# Side-chain swaps in a minibinder against a Sphingomonadaceae STAS domain

The binder covered a mostly helical surface of a STAS domain-containing protein from Sphingomonadaceae, where alanine, valine and leucine side chains lay among polar and charged groups. The binder itself was a helical miniprotein of 82 residues.

Target sequence: MALAATGDVPEEDRTVVLPGQCTTVHAQDIGVRLVLAADFDGDIVIDASGVESIGHATLQLLVAAHADAIANGHSFTIAAPSPAFVERVTACRLADAIGLDNQKEIHS

Starting binder sequence: SPYRDFMKIVLANMKPFEAEVLSGKNPNSKEYKDFVRLSKKIRKFLKKMIYSDDKKVRDRASDKYNAAFLERDVVLRKLLAQ

This is the structural model for those sequences.
Amino acid sequence: MALAATGDVPEEDRTVVLPGQCTTVHAQDIGVRLVLAADFDGDIVIDASGVESIGHATLQLLVAAHADAIANGHSFTIAAPSPAFVERVTACRLADAIGLDNQKEIHS
Amino acid sequence: SPYRDFMKIVLANMKPFEAEVLSGKNPNSKEYKDFVRLSKKIRKFLKKMIYSDDKKVRDRASDKYNAAFLERDVVLRKLLAQ
């Protein structure tokens, strides 16, 4: 029987949806979800559209997940990054480390 | 375990990240010294989380890792405000 009957979406795809508050307390759960998403097919999509606040512990996990995906020949994409996400990533100089810069295509 | 393998990758990316944060900051300031000290603690506890065979040791190290990260976040805010 398919999963449609429950209405609960299983982690069958590569997407991790970040919560509004990505604090240190949430970092363990986000780390587990990153591992599970990577196990799906290796490519990872981060939905950062709902992020209102993101801490350094969570950003460190995204850096690691990006490095791992690239090392294994897979993609790592930040989808729809919120203004708060972009501001914090930029302040910490992490855009290259999580692949955000490749979405702008601004080098000559 | 897959999570443990992921944490090894996290550890490997910590020193370059710390160097970037500290670039251009005053190495004699309290905030700089505190950031360095707490970063060493974070790496030490993460190594225990990764390599200890004892679940109680790993769980205790996880608690200390999280606490050190929270303390370093406070210090980081002060450091970035300079």
């Amino acid at each position: 029987m398919a999963l449609a009957a429950t209405g609960d979406v299983p982690e069958e795809d590569r997407t991790v949806v970040l919560p509004g508050q990505c604090t240190t307390v949430h970092a363990q759960d986000i780390g587990v979800r990153l591992v599970l998403a990577a196990d799906f097919d290796g490519d990872i999509v981060i939905d950062a559209s709902g992020v209102e606040s993101i801490g350094h512990a969570t950003l460190q996990l995204l850096v690691a997940a990006h490095a791992d995906a690239i090392a294994n020949g897979h993609s790592f994409t930040i989808a729809a990054p919120s203004p708060a996400f972009v501001e914090r990533v930029t302040a910490c100089r992490l855009a290259d480390a999580i692949g955000l810069d490749n979405q702008k295509e601004i080098h000559s | 375990s897959p999570y443990r393998d992921f944490m090894k990758i996290v550890l490997a990316n910590m020193k370059p990240f710390e160097a970037e944060v500290l670039s251009g900051k005053n190495p004699n300031s309290k905030e700089y010294k505190d950031f360095v000290r707490l970063s060493k603690k974070i790496r030490k506890f993460l190594k225990k989380m990764i390599y200890s065979d004892d679940k109680k040791v790993r769980d205790r190290a996880s608690d200390k890792y999280n606490a050190a990260f929270l303390e370093r976040d406070v210090v980081l805010r002060k450091l970035l405000a300079q």

In the starting design, binder helix 1 laid Y3 against target G31 and V32, and F6 against L34, V35, L61, A64 and A65. It continued across the target through I9, V10, N13, M14, F17 and E20. From binder helix 3, N66 and L70 met target T24, while F69, R72 and L76 gathered around target H56.

All structures and outcomes here came from computed predictions, not from measurements of affinity. Each round applied one or more swaps to the best binder so far, called the template, and was judged against it.

## Round 1: F17V

The swap F17V in binder helix 1 sent computed binding sharply down. The phenylalanine had rested against target H56 and L94, and the valine variant could not be placed reliably on the target. In this template, the shorter side chain may have left too much space unfilled. The starting design was kept.

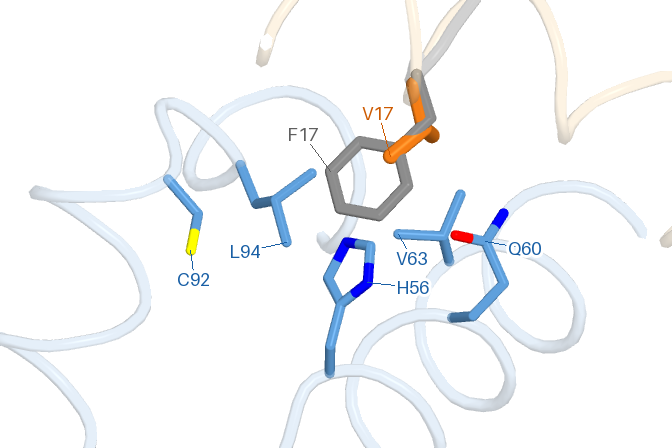
F17V overlaid on the template's pose near target H56, Q60, V63 and L94, with the old side chain in gray, the new one in orange and target residues in blue. The close-ups each come from a single predicted structure, whose polar contacts are dashed; the description keeps to bonds found in a majority of the models.

## Round 2: E20N

Computed binding went up with E20N in helix 1. Glutamate had formed a salt bridge with target R93, whereas the shorter, neutral asparagine lay against both R93 and L94. Elsewhere, binder R72 gained a hydrogen bond to target Q60. A closer fit apparently outweighed the lost charge pair, and this variant became the template.

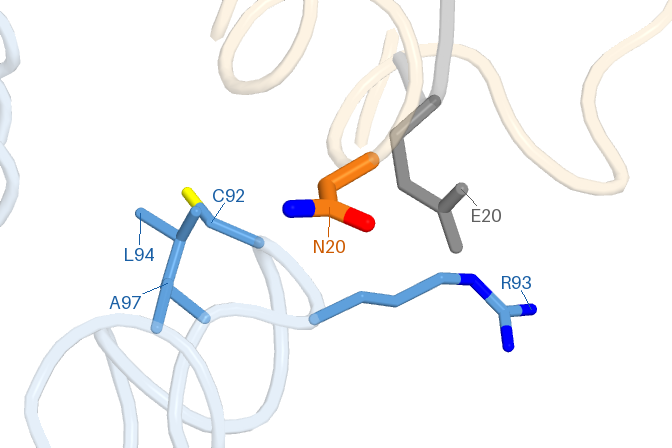
E20N beside target C92, R93, L94 and A97.

## Round 3: L80Y

With L80Y, near the end of helix 3, computed binding fell steeply. Leucine had sat against target A91, and no dependable complex emerged with tyrosine. The larger ring and its hydroxyl may have fitted poorly against this small nonpolar residue. L80 was retained.

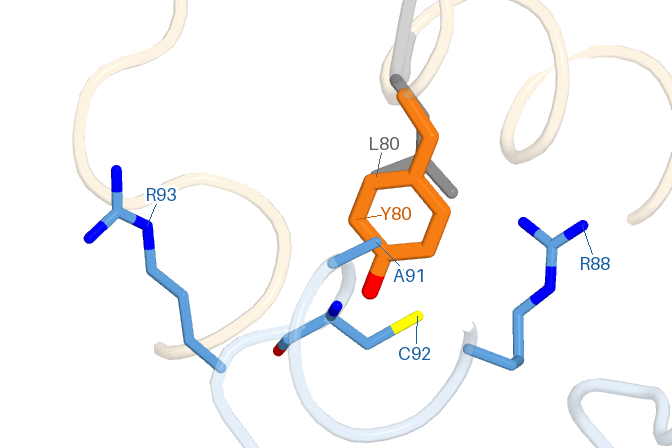
L80Y superimposed on the template's pose, with target R88, A91, C92 and R93.

## Round 4: N20K

N20K lowered computed binding. The lysine reached from helix 1 to form a salt bridge with target D96, but gave up the asparagine's contacts with R93 and L94. As in round 2, a charge pair seemed to be worth less than the local fit of asparagine, which stayed in the template.

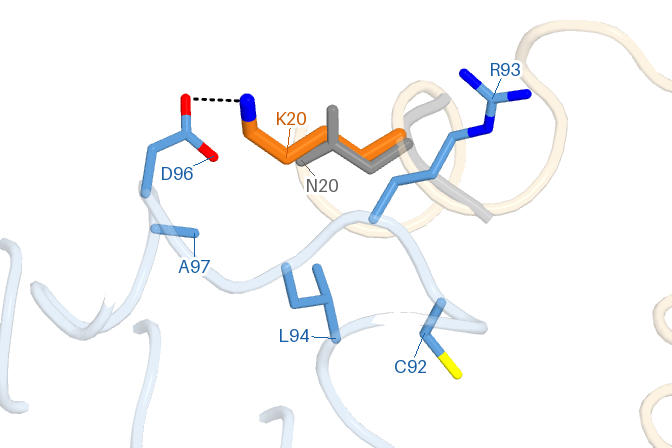
N20K among target R93, L94, D96 and A97.

## Round 5: I9L

The helix 1 swap I9L brought computed binding down and was set aside. Isoleucine had touched target A64 and D68, but leucine kept only D68, and the hydrogen bond from binder R72 to target Q60 disappeared. Because the two side chains are isomers, the result suggested that branching mattered here, beyond size or hydrophobicity.

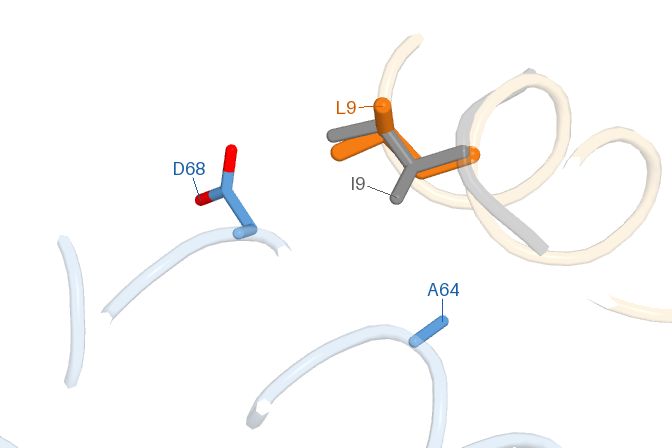
I9L facing target A64 and D68.

## Round 6: P2V, M14S and F17Y

Combining P2V, M14S and F17Y in helix 1 drove computed binding far down. In the template, P2 had grazed target V35, M14 had lain against Q60, and F17 had met H56, L59, Q60 and L94. The variant's placement was uncertain, so the loss could not be traced to any single swap. None was kept.

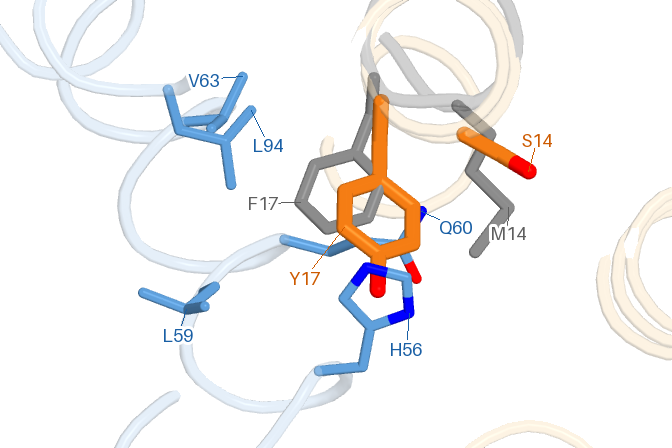
F17Y and M14S laid onto the template's pose near target H56, L59, Q60 and L94.

## Round 7: M14K, N66S and L80Y

Computed binding dropped heavily when M14K, N66S and L80Y were made together, and the template stood. M14 had contacted target Q60, N66 had brushed T24, and L80 had met A91. The variant yielded no trustworthy arrangement. L80Y had been damaging alone and could have accounted for the drop, leaving the other swaps' effects unresolved.

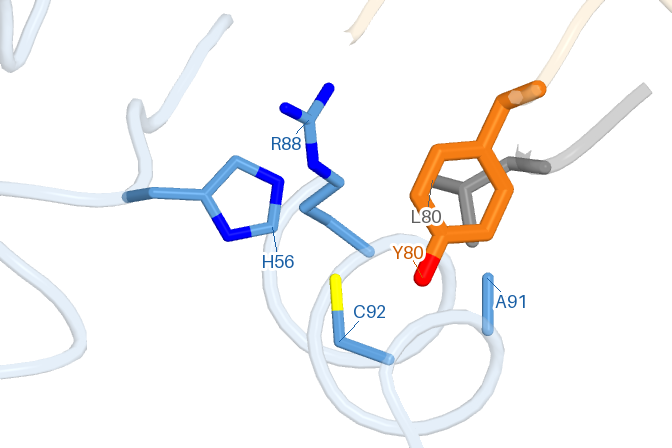
L80Y with target H56, R88, A91 and C92.

## Round 8: V21Y

V21Y in helix 1 took computed binding down by a wide margin. Valine had only skimmed target C92, while tyrosine contacted C92 and H56 and formed a hydrogen bond to H56. Binder R72, however, lost its hydrogen bond to target Q60. The bulky ring may have disturbed the arrangement around H56 despite its added contacts, and V21 remained.

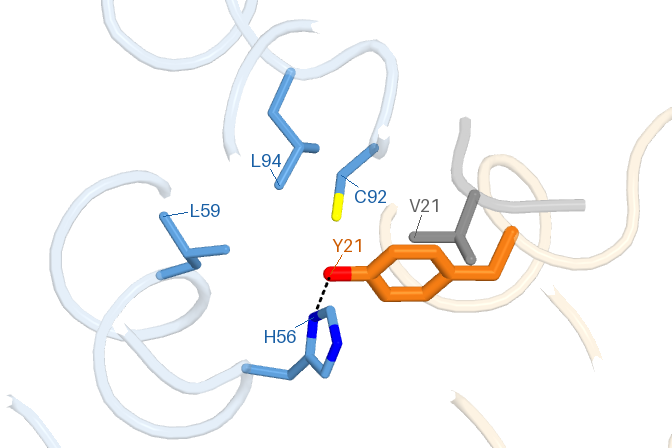
V21Y near target H56, L59, C92 and L94.

## Round 9: L70H

After L70H in helix 3, computed binding was essentially unchanged. Leucine had leaned on target T24, which histidine scarcely reached. That nonpolar contact therefore appeared to contribute little. With no gain from the swap, the template kept L70.

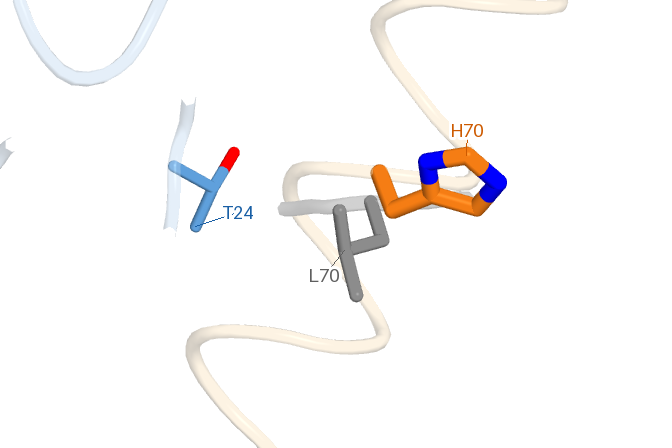
L70H next to target T24.

## Round 10: I9E

A large fall in computed binding followed I9E. Isoleucine had spanned target A64 and D68, and the glutamate variant had no well-defined position on the target. A carboxylate would plausibly be repelled by D68 and make a poor partner for the methyl group of A64. The swap was discarded.

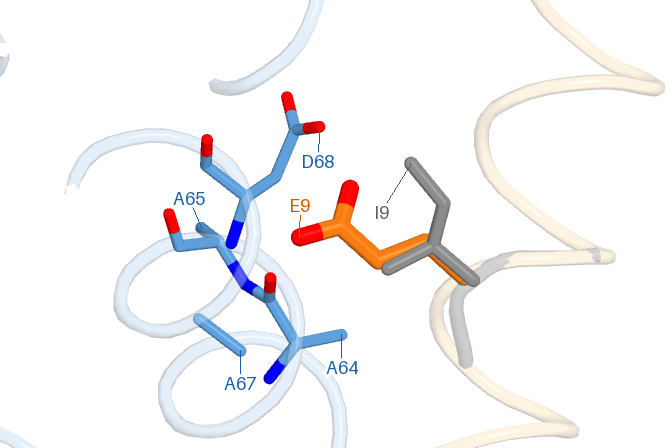
I9E overlaid on the template's pose beside target A64, A65, A67 and D68.

## Round 11: M14R, F17Y and L80A

Together, M14R, F17Y and L80A sent computed binding far below that of the template, which was retained. The original residues had engaged target Q60, the patch between H56 and L94, and A91, respectively. No reliable complex was predicted for the variant, and the effects of added charge, an added hydroxyl and a shortened side chain could not be separated.

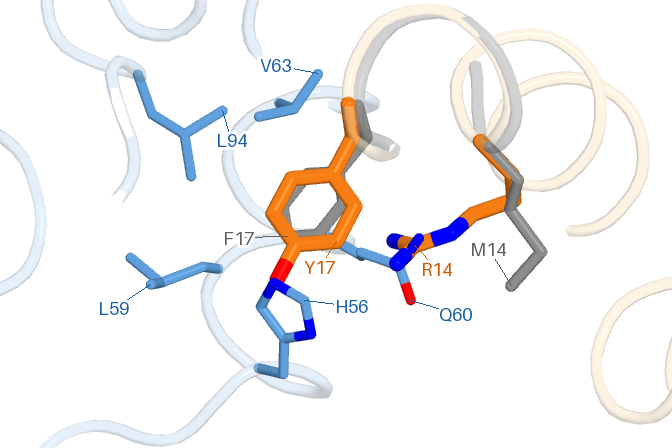
F17Y and M14R superimposed on the template's pose, with target H56, Q60, V63 and L94.

## Round 12: F17D, F35V and L80F

Computed binding went down greatly with F17D, F35V and L80F. F17 had occupied the patch between target H56 and L94, and L80 had touched A91, while F35 in helix 2 had made no consistent contact. The variant could not be positioned with confidence. Placing a charge near target leucines was a plausible cost, though not one tested alone. All three swaps were dropped.

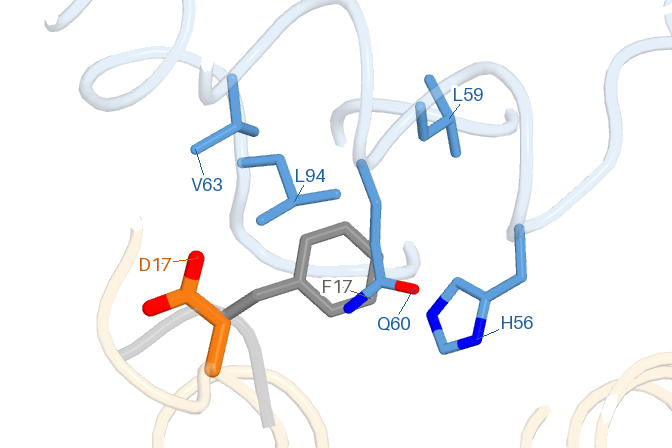
F17D laid onto the template's pose among target H56, L59, Q60, V63 and L94.

## Round 13: I9W, M14V and L70I

The set I9W, M14V and L70I cut computed binding severely and was not carried forward. I9 had met target A64 and D68, M14 had met Q60, and L70 had met T24. The variant's contacts were too uncertain to interpret. All the replacements were hydrophobic, which hinted at a problem of size or shape without locating it.

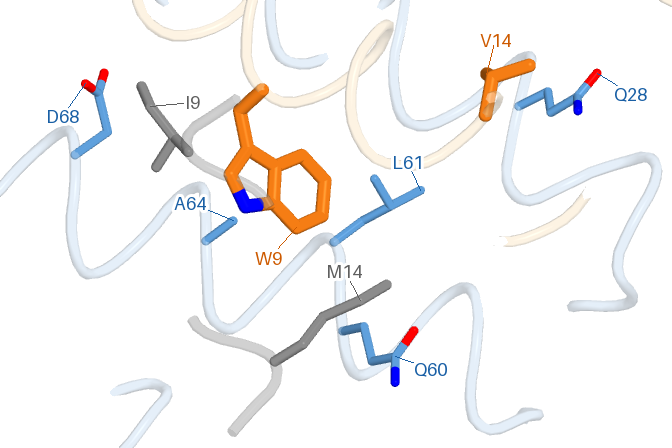
I9W and M14V with target Q28, Q60, L61, A64 and D68.

## Round 14: I9Y

With I9Y, computed binding went a long way down. Tyrosine preserved the contact with target D68 but lost A64, as leucine had. Taken with the other swaps at this position, this suggested that the compact, β-branched isoleucine suited the surface at A64. It stayed in the template.

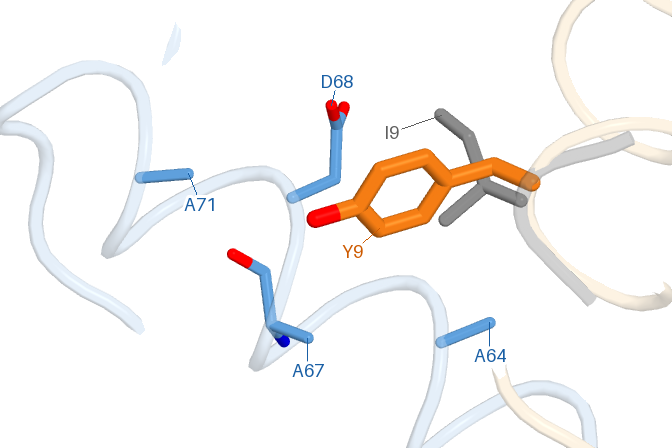
I9Y beside target A64, A67, D68 and A71.

## Round 15: F17Y

Made alone, F17Y pushed computed binding sharply down. Phenylalanine had fitted against target H56, L59, Q60 and L94, whereas the tyrosine variant lacked a credible binding geometry. The extra hydroxyl may have been crowded, or buried without a partner. The swap was rejected, and it could have sufficed for the losses in rounds 6 and 11.

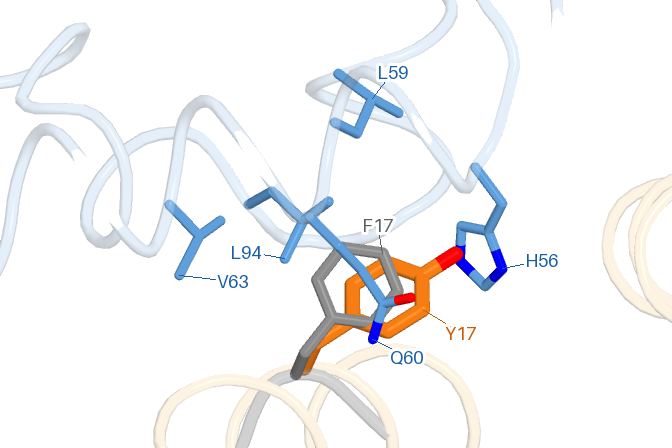
F17Y overlaid on the template's pose near target H56, L59, Q60, V63 and L94.

## Round 16: F17W

Computed binding fell far with F17W, leaving the template unchanged. The contacts of phenylalanine with target H56, L59, Q60 and L94 gave way to an uncertain placement. The indole was perhaps too large for the space, and aromatic character alone was evidently insufficient.

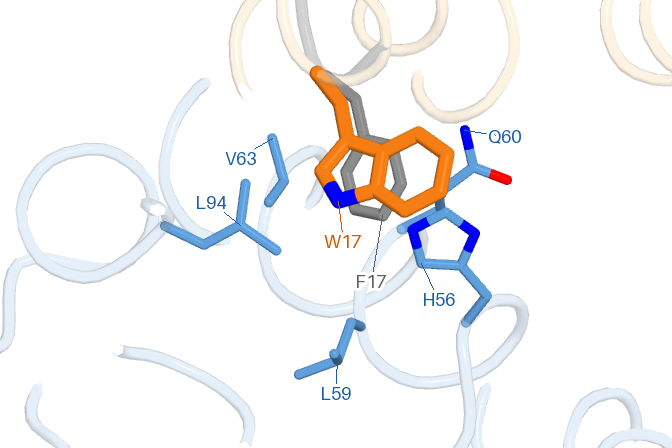
F17W superimposed on the template's pose, with target H56, L59, Q60, V63 and L94.

## Round 17: N20H

N20H moved computed binding down. Histidine held on to target L94 but lost the asparagine's contact with R93. Of the residues tried at binder position 20, only asparagine engaged both, which may explain its advantage. It was kept.

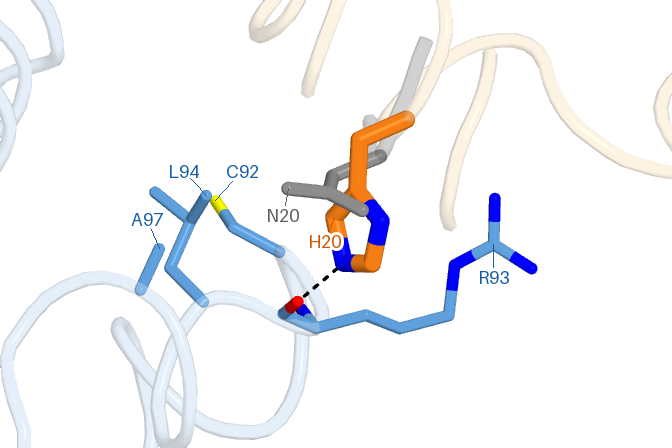
N20H beside target C92, R93, L94 and A97.

## Round 18: F69H

With F69H in helix 3, computed binding went up by a wide margin. Phenylalanine had contacted target H56, A57 and Q60, while histidine settled against T24 and A57. Elsewhere, binder N20 gained a hydrogen bond to the backbone of target R93, V21 closed onto target C92, and S23 met R93. The smaller, more polar ring may have suited these partly polar surroundings and let the binder seat better. This variant became the template.

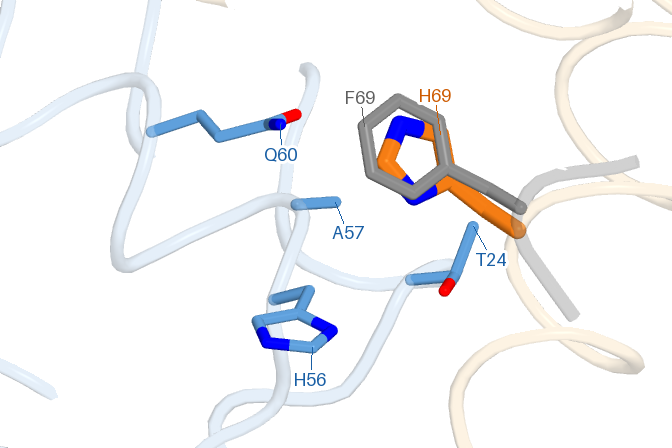
F69H among target T24, H56, A57 and Q60.

## Round 19: F17V, L70D and R72I

Combining F17V, L70D and R72I raised computed binding, and all three were carried forward. F17 had touched target H56, Q60 and L94, whereas V17 lay against the nonpolar V63 and L94. D70 replaced leucine's nonpolar contact with target T24 by a hydrogen bond. I72 stayed against target H56 without arginine's hydrogen bond to Q60. Binder L76 also shifted from target H56 to C92, and S23 lost its packing against R93.

F17V had been strongly unfavorable in round 1, so its effect apparently depended on its surroundings. The changes at binder positions 20, 69, 70 and 72 may have allowed a seating in which valine fitted, but no single swap could be credited with the gain.

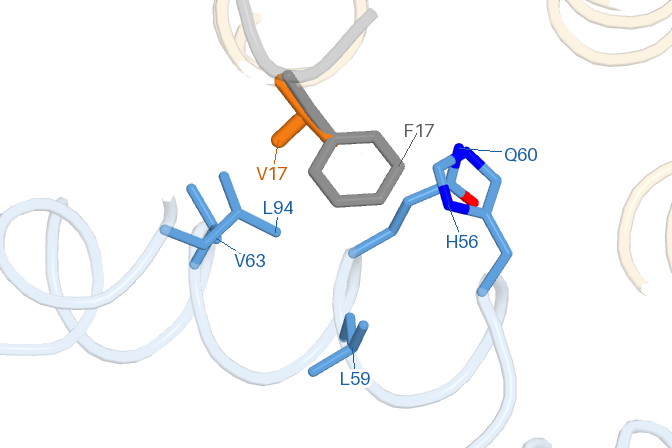
F17V with target H56, L59, Q60, V63 and L94.

## The final design: F17V, E20N, F69H, L70D and R72I

The round 19 variant was the best overall. Its interface was predicted with confidence, and its computed binding was far above that of the starting design.

Final binder sequence: SPYRDFMKIVLANMKPVEANVLSGKNPNSKEYKDFVRLSKKIRKFLKKMIYSDDKKVRDRASDKYNAAHDEIDVVLRKLLAQ

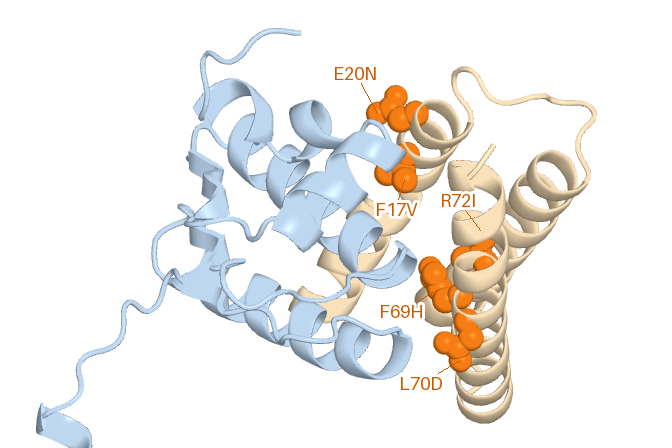
The whole final complex, with the target in pale blue, the binder in pale orange and side chains that differ from the start as orange spheres.

## What the predictions favored on this target

The predictions favored a nonpolar face on binder helix 1. Y3, F6 and V10 covered the target surface around G31, V35, L61 and A64, although their importance was never tested by a swap. M14 lay against target Q60 and was changed only in combinations. Position 9 did best with isoleucine, which reached target A64, and position 20 with a small neutral amide against target R93 and L94. Position 17 favored a hydrocarbon side chain matched to its neighbors: phenylalanine in the earlier templates, with valine accommodated in the final combination.

On helix 3, histidine at position 69 gave the largest predicted gain from a single swap. In the final model it contacted target T24, H56 and A57 and formed a hydrogen bond to Q60. Binder I72, D73 and, from helix 2, F35 also surrounded target H56. Position 70 tolerated polar residues beside target T24, while leucines at 76 and 80 covered target C92, A91 and R88.

The predictions argued against leucine, glutamate or tyrosine at binder position 9, tyrosine or tryptophan at 17, and tyrosine at 21 or 80. Charged residues and histidine at position 20 also fared worse than asparagine. A new salt bridge or hydrogen bond did not by itself raise computed binding, which appeared to depend more on how well helices 1 and 3 fitted the surface together.